# Editing a minibinder against a DUF5615 protein

The target is a DUF5615 domain-containing protein from Halobacteria.

Target sequence: MSKLLLDEHVSRICEHVLRDRGFDVSQAKDRFGEYTTDEELLQWCDRNDVVLVSNNARDFELLHRKTDHAGLLIYYDQSLPDDDPEGFARTVEEVFEQYGAEELRDEYVEIDTWYEWLQD

Starting binder: SDAENKAIKSALLKEAKALMKEKKGEKSKTYYVPILWFKAKTAKGGELEEIIEELEDIIADLQ

The predicted pose of the binder on its target:
Amino acid sequence: MSKLLLDEHVSRICEHVLRDRGFDVSQAKDRFGEYTTDEELLQWCDRNDVVLVSNNARDFELLHRKTDHAGLLIYYDQSLPDDDPEGFARTVEEVFEQYGAEELRDEYVEIDTWYEWLQD
Amino acid sequence: SDAENKAIKSALLKEAKALMKEKKGEKSKTYYVPILWFKAKTAKGGELEEIIEELEDIIADLQ
């Protein structure tokens, strides 16, 4: 089953919608302490085959270029998971559908591009 | 011309999206199509020609 770790800004509604679509979802704030670094989160994700979902594009773009990971889904519009949690979740599902879990490894995916593509 | 290439690009994107929905190519490189769609919004000249070639290759693989 596809596993996701959500960064702290993703709402509980969005978490619930993602679970309803069949994902195994954890939130970083529920699993890790307040002082856990982005690098530590990504390394844990790499070891556990968990795809990380985050709004922190700057830090994760840099980490993406220097370390292995199970996949990064990055959204730039901070309001997107709150304003349209079902559309956000549908977008994540489509990314997994088109990539497949193995092809997401070490990939940096812009959720906003995929979201707009699906609306087109 | 740029006008002709824009029309070709739009037609190829529409075809690629339809094929992705049907999953005819068994997921071969389909994840690159939304990236090309985004780049194509502002692409001109040689960049647009390259996008057309990549879309043609993806469509061929899907068939």
């Amino acid at each position: 089953m596809s596993k996701l770790l959500l960064d702290e800004h993703v709402s509980r509604i969005c978490e619930h919608v993602l679970r309803d679509r069949g994902f195994d979802v954890s939130q970083a704030k529920d699993r890790f302490g307040e002082y856990t670094t982005d690098e530590e989160l990504l390394q844990w994700c790499d070891r556990n085959d968990v795809v990380l979902v985050s709004n922190n594009a700057r830090d994760f773009e840099l980490l993406h270029r220097k370390t292995d990971h199970a996949g990064l889904l990055i959204y730039y519009d901070q309001s997107l998971p709150d304003d349209d949690p079902e559309g956000f979740a549908r977008t994540v599902e489509e990314v997994f559908e088109q990539y497949g879990a193995e092809e997401l490894r070490d990939e940096y995916v812009e959720i906003d591009t995929w979201y707009e593509w699906l609306q087109d | 011309s740029d006008a002709e290439n824009k029309a070709i690009k739009s037609a190829l994107l529409k075809e690629a999206k339809a094929l992705m929905k049907e999953k005819k190519g068994e997921k071969s490189k389909t994840y690159y199509v939304p990236i090309l769609w985004f780049k194509a919004k502002t692409a001109k000249g040689g960049e647009l020609e390259e996008i057309i070639e990549e879309l043609e290759d993806i469509i061929a693989d899907l068939q």

Nothing here is measured in a lab: every structure and every outcome is a computed prediction.

## Helix 1, the loop and the start of helix 2

Q: Binder K17, in helix 1, lies against target W117 and hydrogen-bonds to the backbone of target W117 and D120. What does K17→D do?

A: Predicted binding is reduced, and the starting design remains the running best. The variant cannot be placed reliably on the target. Aspartate is short and cannot donate lysine's hydrogen bonds, and its charge may also repel target D120.

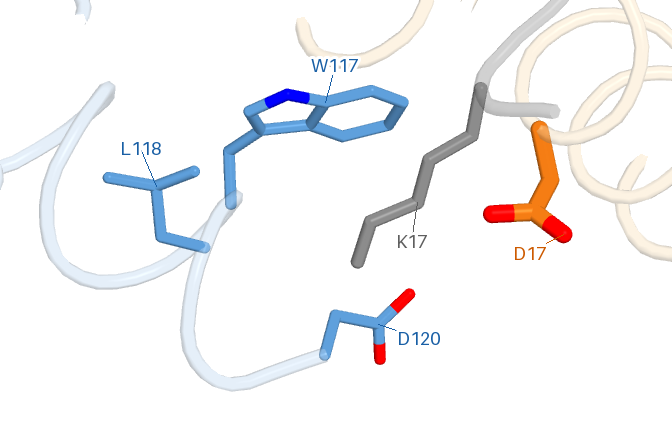
K17→D laid onto the earlier pose, with the old side chain gray, the new one orange and target W117, L118 and D120 blue. Dashes in these pictures mark polar contacts in a single prediction; the text goes by what most predictions agree on, which may be fewer bonds.

Q: In the binder's loop, K23 rests on target E97 and forms a salt bridge with it. How does K23→Y fare?

A: Predicted binding is essentially unchanged, and the edit is not kept. The tyrosine finds no lasting contact with the target, which suggests that this salt bridge contributes little.

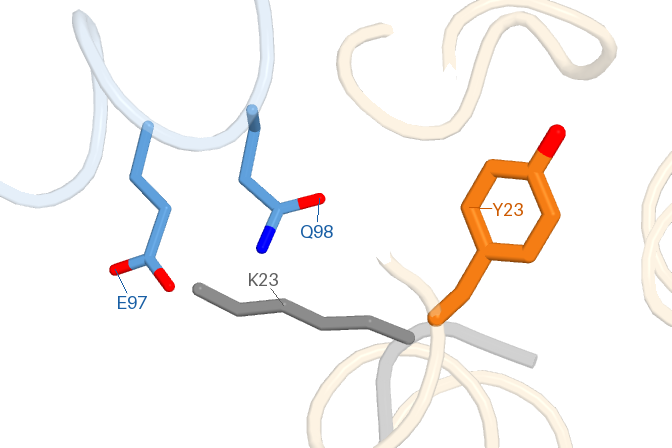
K23→Y beside target E97 and Q98.

Q: Binder Y31, in helix 2, sits against target Y99 and W114. What follows from Y31→K?

A: Predicted binding is improved, and this variant becomes the running best. The lysine keeps the contact with target Y99 and gives up the one with W114. A slim, flexible side chain may fit here more easily than an aromatic ring.

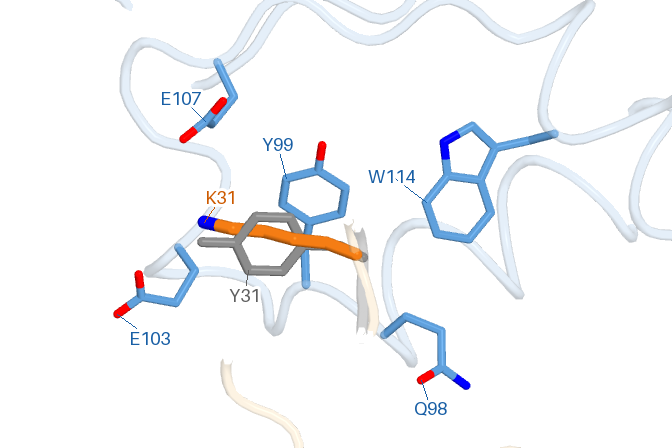
Y31→K with target Q98, Y99, E103, E107 and W114.

Q: Binder K17 offers both packing against target W117 and hydrogen bonds to the target backbone. What happens with the hydrophobic edit K17→I?

A: It is predicted to destabilize the complex severely, so K17 stays. No dependable bound arrangement emerges. Isoleucine and aspartate both lack lysine's reach and its charged amino group, which are probably what this site needs.

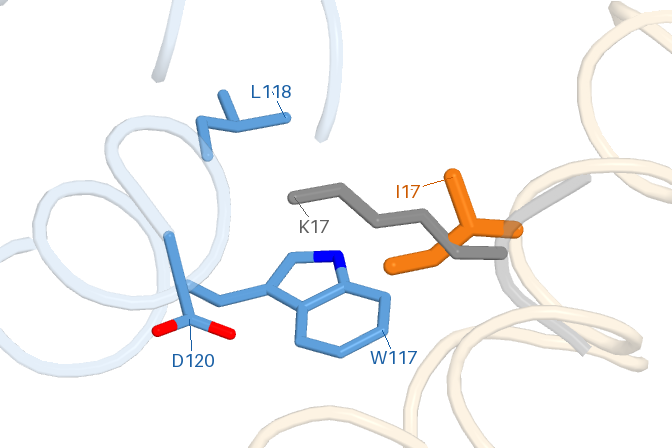
K17→I overlaid on the earlier pose, near target W117, L118 and D120.

Q: In the running best, binder loop residue K27 forms a salt bridge with target E97. What is the effect of K27→S?

A: The edit leaves predicted binding about the same and is not carried forward. The serine makes no consistent target contact, but binder K24 picks up a salt bridge with target E97. One loop lysine seems able to stand in for another.

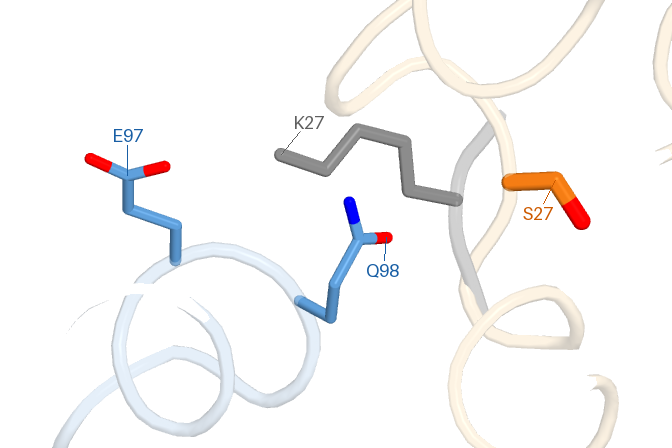
K27→S near target E97 and Q98.

Q: Binder T30, in helix 2, hydrogen-bonds to target Q98. How does T30→A compare?

A: This edit is predicted to stabilize the complex and joins the running best. The alanine only grazes target Q98, while binder K24 gains a salt bridge with target E97 and binder K27 settles against target E103. Alanine's preference for helices, or the adjusted loop contacts, may outweigh the lost hydrogen bond.

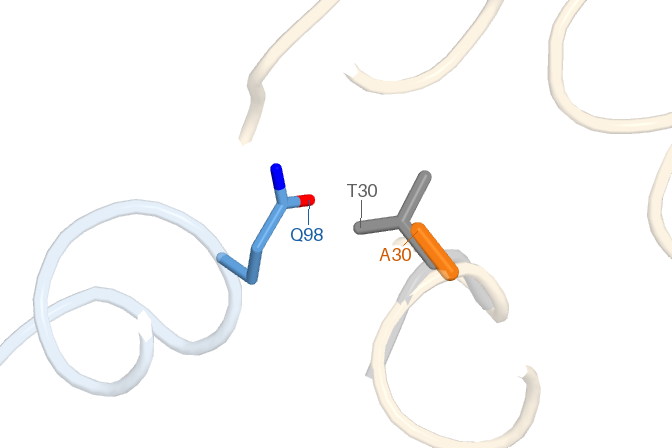
T30→A next to target Q98.

## Helix 2 and the adjoining loop

Q: Binder W37 lies across target E116, W117 and D120, and hydrogen-bonds to that aspartate. What comes of trading one aromatic for another with W37→Y?

A: Predicted binding is sharply reduced, and W37 is retained. The variant's position on the target is uncertain. Tyrosine's smaller ring probably cannot cover the same surface while placing a hydrogen-bond donor where the indole does.

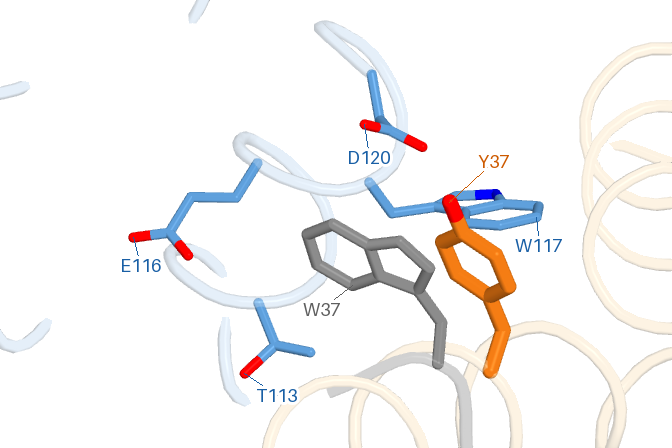
W37→Y laid onto the earlier pose, with target T113, E116, W117 and D120.

Q: Next along the helix, binder F38 leans on target T113. What does F38→K do?

A: Predicted binding is improved, giving a new running best. The lysine still touches target T113 and adds a hydrogen bond to it. Elsewhere, binder G25 gains a backbone-to-backbone hydrogen bond with target E97, and binder K41 loses its salt bridge with target E116. A positive, polar side chain plausibly suits this acidic neighborhood better than a phenyl ring.

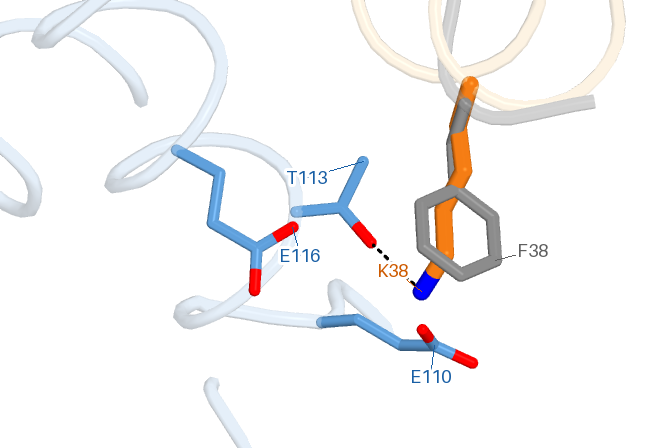
F38→K among target E110, T113 and E116.

Q: Binder K27 now lies against target E103 and forms a salt bridge with it. What does K27→S do in this setting?

A: Here it is predicted to stabilize the complex, and it is carried forward. The serine merely brushes target Q98. Binder L13 now meets target W117, binder M20 shifts from target W117 to W114, and binder K24 rests on target E97. The benefit may come from this wider resettling, so an edit that is neutral in one background can matter in another.

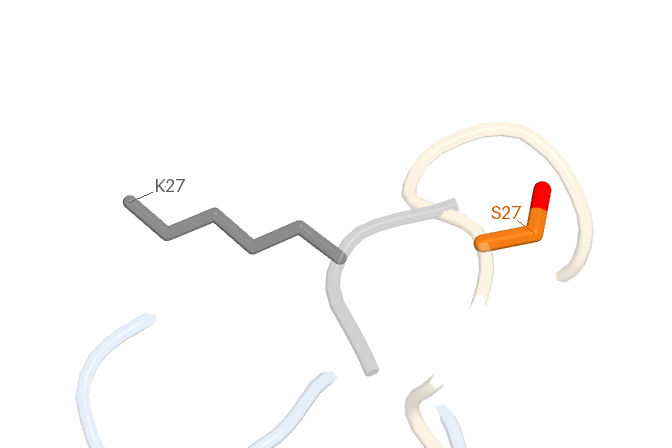
K27→S with the old binder laid onto the new pose and no target residue close enough to draw.

Q: Binder P34, within helix 2, nestles against target W114 and W117. How does P34→S fare?

A: Predicted binding is greatly reduced, and the proline stays. The variant has no trustworthy placement on the target. A small polar serine probably cannot replace the fit of proline's nonpolar ring against two tryptophans.

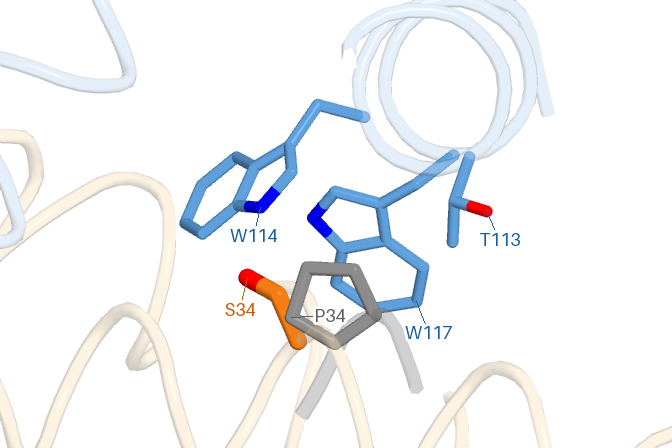
P34→S overlaid on the earlier pose, beside target T113, W114 and W117.

Q: Binder K31 touches target Y99 and by now also forms a salt bridge with target E107. What is the result of K31→F?

A: The edit is predicted to destabilize the complex and is set aside. The ring contacts target Q98, Y99 and E103, but the salt bridge disappears, as does the hydrogen bond from binder G25 to target E97. Binder M20 replaces L13 against target W117, and binder K24 reaches target Q98. Together with the earlier tyrosine, this suggests that an aromatic ring sits awkwardly here even when it finds partners.

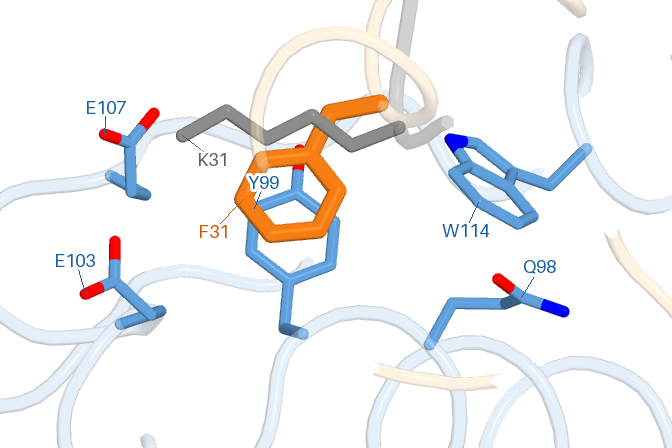
K31→F with target Q98, Y99, E103, E107 and W114.

Q: Binder P34 presents a compact ring to target W114 and W117. What happens with the larger ring system of P34→W?

A: A large reduction in binding is predicted, so the running best stands. With no reliable bound structure, the new contacts are unknown, though tryptophan is probably too bulky. Both edits at this position point to a need for proline's particular shape.

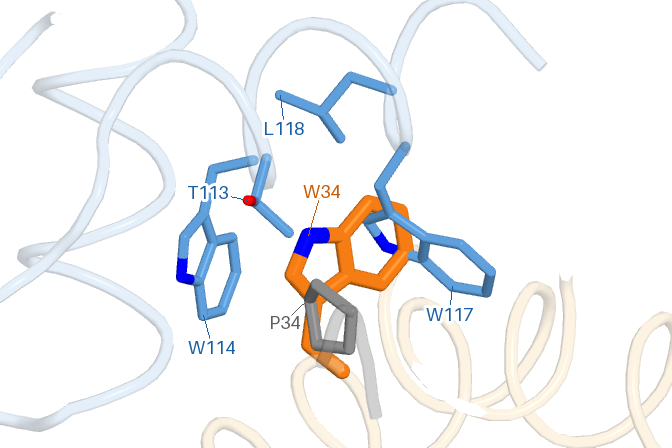
P34→W laid onto the earlier pose, with target T113, W114, W117 and L118.

## The loop facing target E97

Q: Binder K24 forms salt bridges with target E94 and E97 and lies along the latter. What does K24→F do?

A: It is predicted to destabilize the complex strongly and is not kept. The phenylalanine has no stable partner on the target. Binder G25 loses its hydrogen bond to target E97 and binder M20 leaves target W114, although binder K17 gains packing and a backbone hydrogen bond with target L118. The bulky ring may disturb how the loop sits.

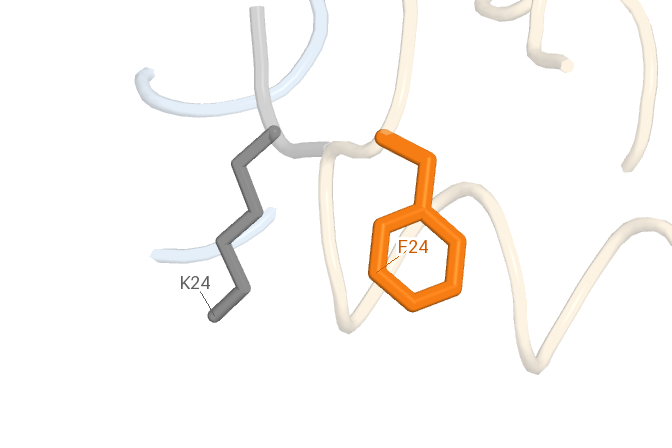
K24→F with the old binder laid onto the new pose, where no target residue is near enough to show.

Q: Starting from the same binder lysine, paired with target E94 and E97, how does K24→P compare?

A: Predicted binding is improved, and the variant takes over as the running best. The proline only skims target E97 and Q98. Binder M20 moves from target W114 back to W117, which binder L13 releases. Both edits at position 24 remove the salt bridges, so that loss cannot explain their difference. Proline may instead steady the loop in a shape that preserves binder G25's backbone hydrogen bond.

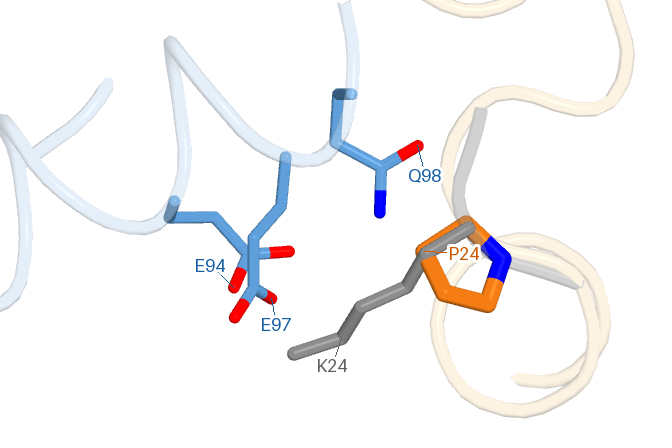
K24→P near target E94, E97 and Q98.

## Helix 2 against the target's aromatic residues

Q: Binder V33 sits against target W117. What follows from V33→N?

A: Predicted binding is reduced, and valine is retained. The asparagine makes only glancing contact with target W117, probably because a polar amide is a poorer match for the indole than valine's methyl groups.

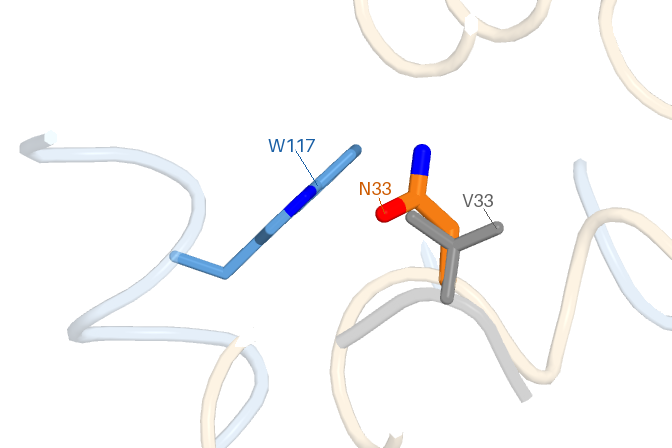
V33→N beside target W117.

Q: Binder K31 still contacts target Y99 and pairs with target E107. What happens when K31→G removes the side chain?

A: Predicted binding is roughly unchanged, and the running best keeps K31. The glycine's backbone hydrogen-bonds to target Y99. Binder S28 meets target E103, binder Y32 hydrogen-bonds to target E107, and binder K38 forms a salt bridge with target E110. These contacts may compensate, and the earlier gain at position 31 may owe more to removing the ring than to adding a charge.

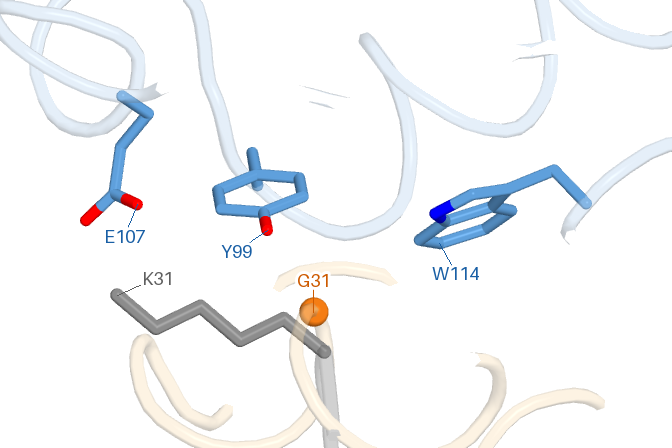
K31→G with target Y99, E107 and W114.

## The whole interface

The best design overall carries K24→P, K27→S, T30→A, Y31→K and F38→K. Its predicted binding is greatly improved over the start, and its interface is modelled with confidence.

Final binder: SDAENKAIKSALLKEAKALMKEKPGESSKAKYVPILWKKAKTAKGGELEEIIEELEDIIADLQ

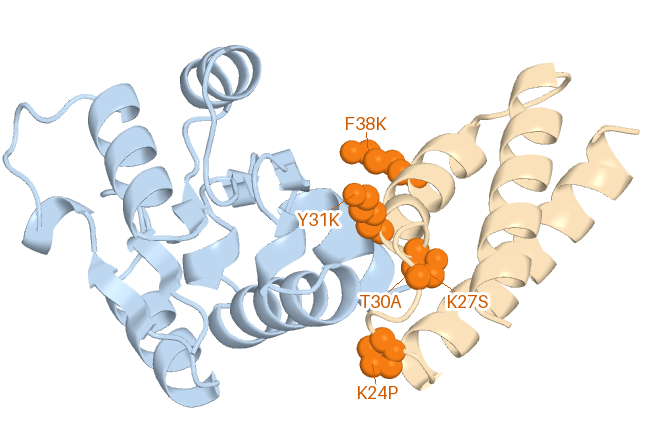
The final complex, with the target pale blue, the binder pale orange and side chains that differ from the start as orange spheres.

The predictions favor a binder that surrounds target W117 with K17, M20, V33, P34 and W37. On the binder, that means a long, positive hydrogen-bond donor at 17, a small hydrophobic side chain at 33, proline at 34, and tryptophan at 37 to reach target D120. Binder M20 also contacts target Q98, though no variant tests it.

Around this core, the predictions favor lysine at binder position 38 against target T113, alanine at 30, and lysine or glycine at 31 beside target Y99. In the binder's loop they favor proline at 24 and, with A30 and K38 present, serine at 27, while G25 bonds to the backbone of target E97. The loop's salt bridges appear dispensable. The binder substitutions to avoid are aspartate or isoleucine at 17, phenylalanine at 24, aromatic rings at 31, asparagine at 33, serine or tryptophan at 34, and tyrosine at 37.